Designing a minibinder against a rhodanese domain

A surface that mixes charged side chains, exposed backbone and small nonpolar patches poses a chemical problem: a binder must cover it without stripping water from polar groups it cannot satisfy. The rhodanese domain-containing protein from Thoracicalcarea presented such a site to a 94-residue minibinder. All structures here were modelled, and every effect on binding came from calculation rather than experiment.

Target sequence: MHSLQAADFAAVKEAVDTGSATIVDVRNPGELQEEGKIPKAINLPLPELKQAMELSAEEFQQKYGCARPGQTEPLILHCKGGIRAAKAAGQLTESGYSNLKVYQGSFADWVSNGGPVEK

Starting binder: EINLFEQIYNMFKEAKKKGDLEKFFKNILENDKFDPKDEEIVKALAQFYILVYLKYGINLDKKFEKYIKNPEKILKYVEKYGKEYLKEVEKYLQ

Predicted structure:
Amino acid sequence: MHSLQAADFAAVKEAVDTGSATIVDVRNPGELQEEGKIPKAINLPLPELKQAMELSAEEFQQKYGCARPGQTEPLILHCKGGIRAAKAAGQLTESGYSNLKVYQGSFADWVSNGGPVEK
Amino acid sequence: EINLFEQIYNMFKEAKKKGDLEKFFKNILENDKFDPKDEEIVKALAQFYILVYLKYGINLDKKFEKYIKNPEKILKYVEKYGKEYLKEVEKYLQ
């Protein structure tokens, strides 16, 4: 029986400040547009996440504006409250990702702790 | 394999330790704009509801109803599949 590792606010802030992990926001793009995003987070919406991992490197770059994260790269997944991020972690694990953490309080916790928000 | 129901239960347990259950239910159930048509999420939430009711006496459809989006679908899953879901839930009742 396995549980995913969790990230807290401090781990996400370190990722923002130093690049220690890639922050992956699985919310719908409209949520980022309306509420803002965690700085440096890439947006891989949950409904298209599995398909995104099947794209060529060139297709991924064109669609998402960044390189697809490597399978051993430290990733921190988040959404608004944590449920979508937990599901995303399951999908990425099936796609071969081995270094995942879930920010369980997600964007709601980030805002409540005063984290900087980009709009 | 990652079990979504177990992950939601782990989130609940951490919130319970911190005394943050109202924040947990608000942030997770009301604010986490999950798609109510996502059957995996709905099944996991139904299993979670059964567990917390049986283990902690927490009735989500009465106590935290204001934070539940689309409660009718989740309750239908509990009614329709409750016996099947009990088998997976039973290992957490100890």

The site centered on the target's C79–G82 loop and the following helix, which carried I83, R84, A86 and K87. Each mutant was built from, and compared with, the best binder so far, called the working design. Changes always refer to the binder.

The first mutant combined L29R and D38N. L29 had grazed target I83, while D38 had formed a salt bridge with target K87. Predicted affinity was much lower, and no reliable binding pose emerged. Removing an acid and adding a base probably suited this positive patch poorly.

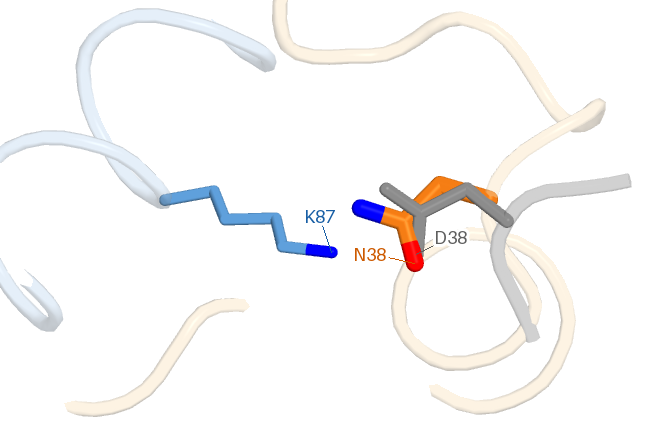
D38N beside target K87, with the mutant laid onto the earlier pose (old side chain gray, new one orange, target residues blue). Each close-up shows one of several predicted models, with close polar atoms joined by dashes; the text follows the consensus of the predictions, so the two can differ.

Next came L4D, N27E and K33E. L4 had rested on target A86 and K87, N27 had brushed target G81 and A108, and K33 had touched target E31 and paired with E35. Predicted affinity fell sharply, leaving the pose uncertain. Plausibly, D4 put charge on a nonpolar contact and E33 repelled the target's glutamates.

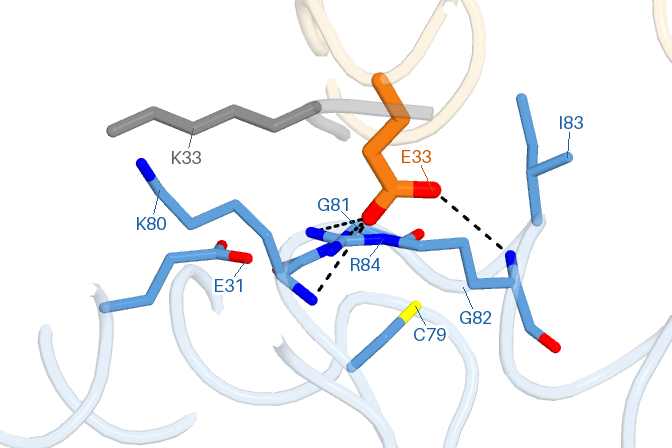
K33E with target E31 and C79–R84.

Q7R, I28W and L45Q altered a contact with target A86, one with target G81 and I83, and a glancing one with I83, respectively. The mutant had lower predicted affinity and could not be placed with confidence. Larger side chains may have crowded the interface.

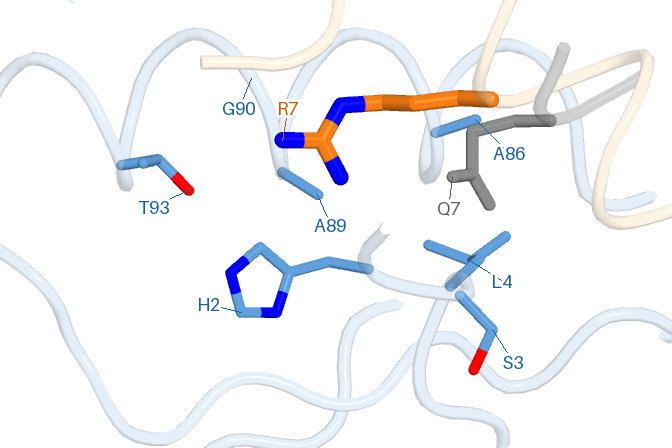
Q7R near target L4, A86 and A89.

Another mutant paired Q7I with F34Y, where Q7 had touched target A86 and F34 had lain against target I83 and R84. Predicted affinity was higher, and both changes entered the working design. I7 reached target L4 as well as A86, while Y34 kept the phenylalanine's partners. Better nonpolar coverage was a likely reason, although neither change was tested alone.

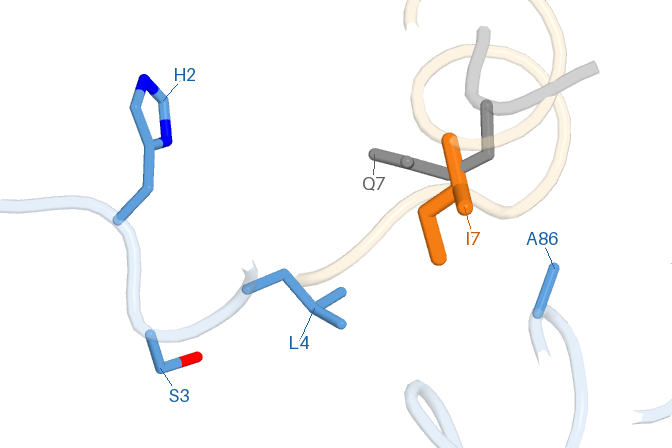
Q7I beside target L4 and A86.

I7M and Y34R revisited those same contacts, together with E40R, whose glutamate had paired with target K87. A large drop in predicted affinity followed, with no trustworthy pose. The new arginines would have faced the target's R84 and K87, suggesting charge repulsion.

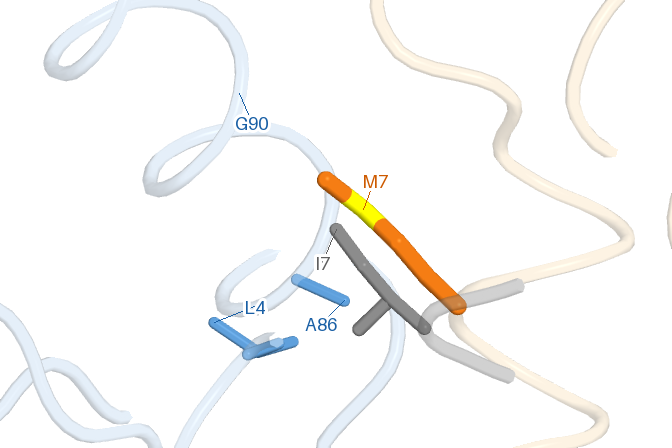
I7M with target L4, A86 and G90.

In the I7R and N31W mutant, the residues replaced had covered target L4 and A86 and skimmed target K80 and A108, respectively. Predicted affinity was lower. R7 retained only A86, W31 found no stable partner, and binder D32 lost its hydrogen bond to the backbone of target G82. Arginine probably matched the nonpolar patch less well than isoleucine.

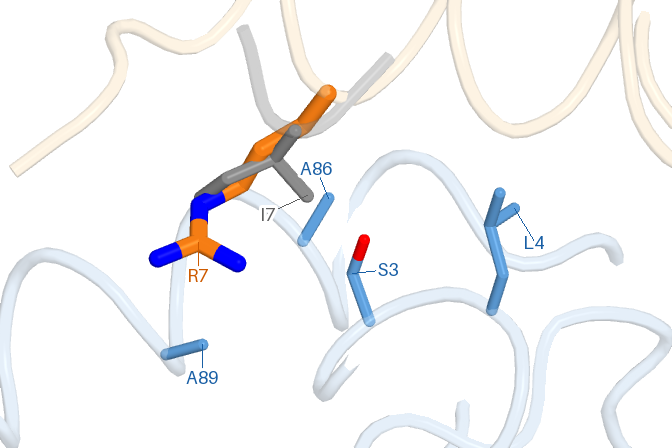
I7R near target L4, A86 and A89.

L4I, D32H and D38E were then combined. L4 had touched target A86 and K87, and D38 had paired with K87. D32 had hydrogen-bonded to the target's G82–R84 backbone and formed a salt bridge with R84. Predicted affinity was far lower, and the pose was unresolved. Histidine probably could not replace a compact carboxylate accepting bonds from backbone NH groups.

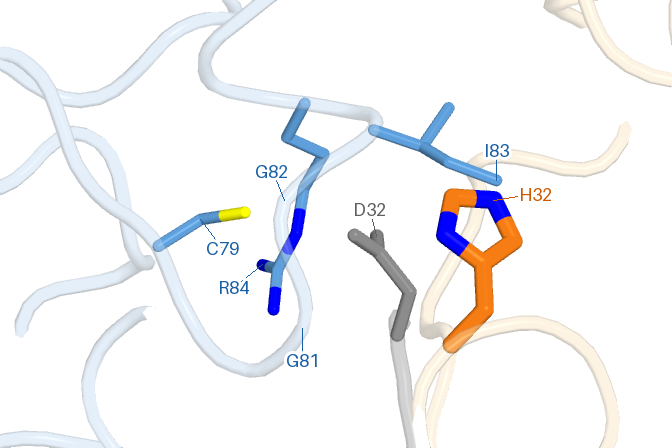
D32H at target C79 and G81–R84.

D32I changed the same aspartate, alongside I41V, which shortened a side chain lying on target I83 and K87. Again predicted affinity dropped steeply, without a dependable pose. Isoleucine offered neither hydrogen bonds nor charge, likely leaving the target loop unsatisfied.

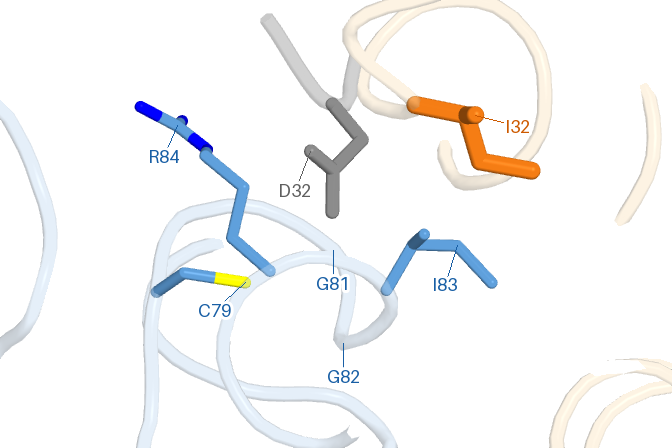
D32I at target C79 and G81–R84.

The next mutant carried I28M, I68F and K73E. Only I28 had made steady contact, with target I83. Predicted affinity rose, and all three changes were retained. M28 stayed on I83, while F68 and E73 remained off the interface. Binder I2, M11 and F24 gained contacts with target E94, A86 and Q104, respectively, as some others lapsed. A subtle resettling may have helped.

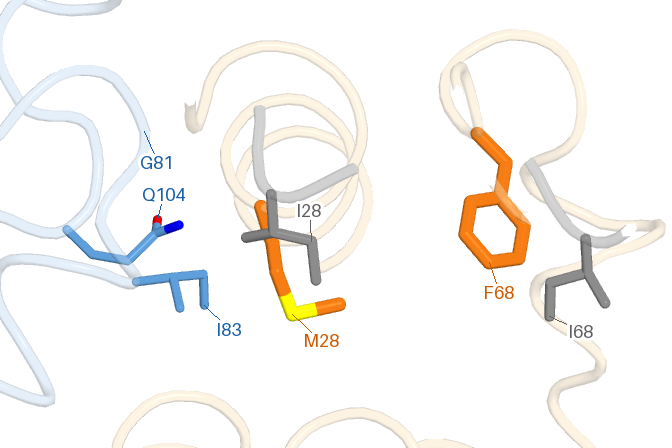
I28M and I68F, shown with target G81, I83 and Q104.

M28Y, N31W and D32S replaced residues touching target I83, A108 and the G81–R84 stretch, respectively. The result was much lower predicted affinity. The binder shifted, with Y28 on target G105, W31 on I83 and S32 only brushing R84. Serine apparently could not sustain the aspartate's polar network.

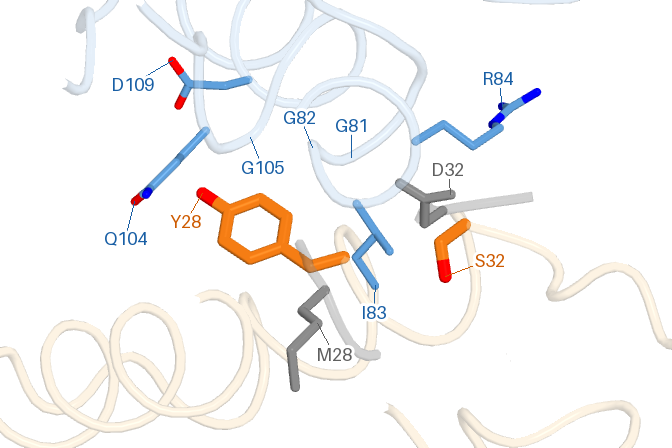
D32S and M28Y with target G81–R84, Q104, G105 and D109.

K23M, N31D and D32I followed. K23 had paired with target D109, N31 had touched target A108, and D32 had gripped the backbone around target I83. Predicted affinity was far lower. M23 and I32 lacked steady contacts, but in a shifted pose D31 bonded to that backbone and paired with target R84. The site seemed to attract a carboxylate, at the expense of contacts elsewhere, including target E94 and Q104.

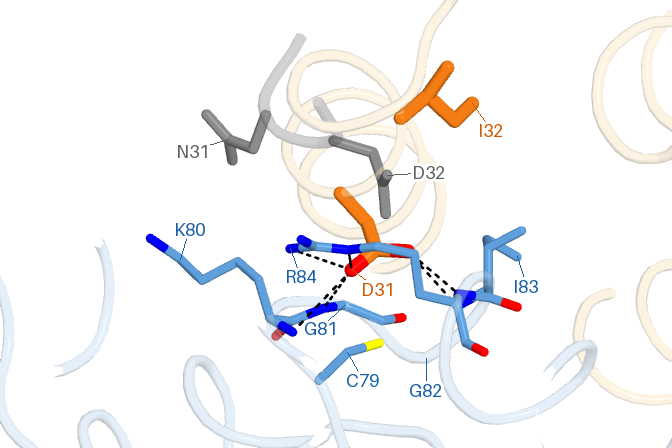
N31D and D32I at target C79–R84, with the old binder laid onto the new pose.

Another mutant contained L4M, N10D and Y34N. L4 had lain on target A86 and K87, Y34 had touched target I83, and N10 had no steady partner. Predicted affinity decreased. M4 and N34 kept those contacts and D10 grazed target S3, while binder M11 and F24 lost target A86 and Q104, respectively. Removing the aromatic ring may have loosened the fit.

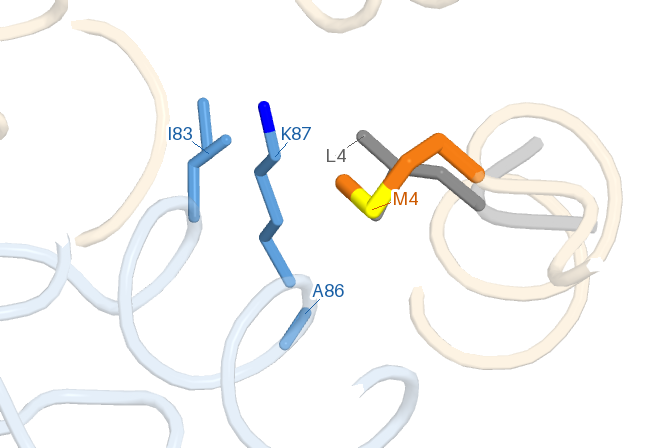
L4M beside target I83, A86 and K87.

I8L and M28V changed two contacts with target I83, while K33Y replaced a lysine paired with target E35 but close to K80. This combination gave much lower predicted affinity. Y33 reached target E31 and R84, and V28 stayed on I83, but L8 hardly touched it. The new contacts apparently could not offset weaker packing and the missing salt bridge.

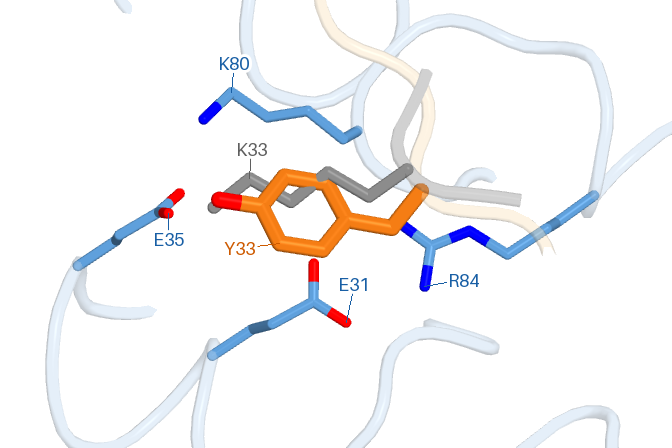
K33Y among target E31, E35, K80 and R84.

I2S, I7L and F24Q came next. I2 had covered target G90, T93 and E94, I7 target L4 and A86, and F24 target Q104. Predicted affinity was lower. S2 and Q24 made no lasting contact, and L7 kept only target L4, suggesting that lost nonpolar coverage was costly.

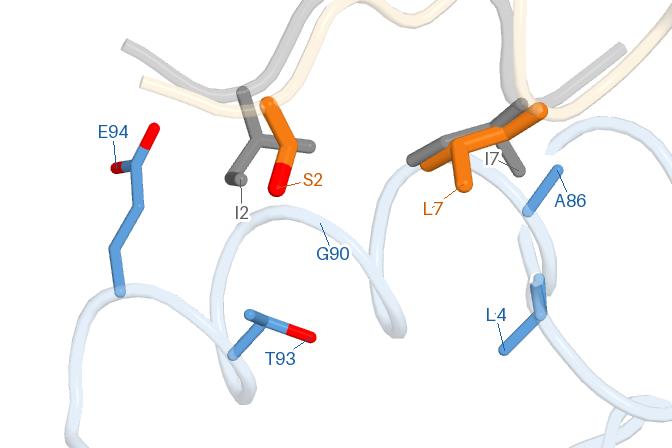
I7L and I2S with target L4, A86, G90, T93 and E94.

I2V changed that same isoleucine, accompanied by F64Y and L86I at positions without steady target contact. Predicted affinity was higher, so the working design took all three. V2 kept the same partners but lost a backbone hydrogen bond to target E94, and binder D38 again lay against target K87. Y64 and I86 stayed off the interface, and the contacts did not clearly explain the gain.

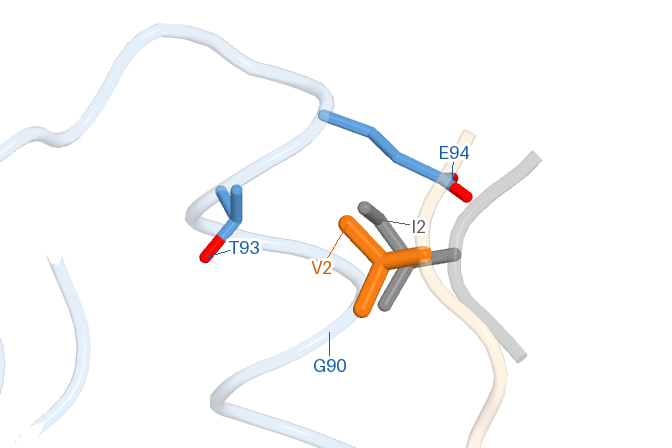
I2V beside target G90, T93 and E94.

F48L and N70D also altered residues with no steady target contact. Predicted affinity declined. Neither new residue engaged the target, but binder F24 and N31 lost target Q104 and A108, respectively, hinting at an indirect effect through the binder's fold.

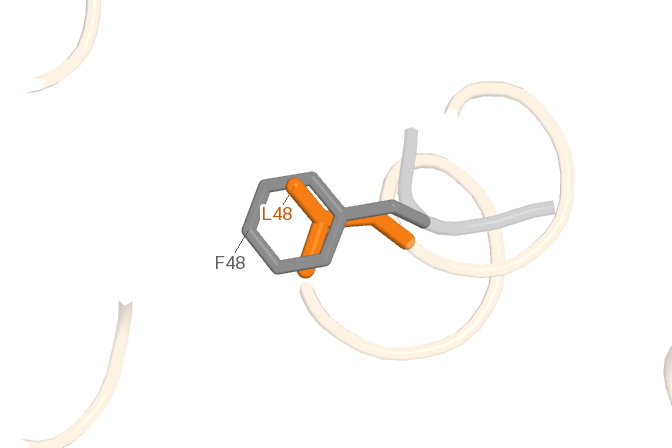
F48L, with no target residue close enough to be drawn.

The best design therefore carried I2V, Q7I, I28M, F34Y, F64Y, I68F, K73E and L86I. Its modelled interface was confident and its predicted affinity far higher than at the start.

Final binder: EVNLFEIIYNMFKEAKKKGDLEKFFKNMLENDKYDPKDEEIVKALAQFYILVYLKYGINLDKKYEKYFKNPEEILKYVEKYGKEYIKEVEKYLQ

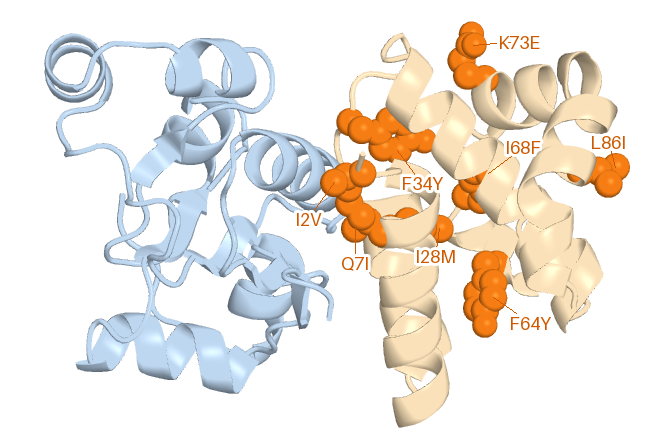
The final complex, with the target pale blue, the binder pale orange and side chains that differ from the start as orange spheres.

The predictions favored, above all, an aspartate at binder position 32, meeting the target's G81–R84 backbone and R84's charge. Every mutant replacing it had much lower predicted affinity, although each also carried other changes. Around it, they favored binder I8, M28, I41 and an aromatic residue at 34 against target I83, with binder V2, L4, I7, M11 and F24 covering the neighboring surface. Acids at binder 38 and 40 complemented target K87, while lysines at 23 and 33 met target D109 and E35. The predictions argued against moving the aspartate, facing target R84 or K87 with positive charge, putting tryptophan at binder 31, or trading nonpolar contacts for polar side chains.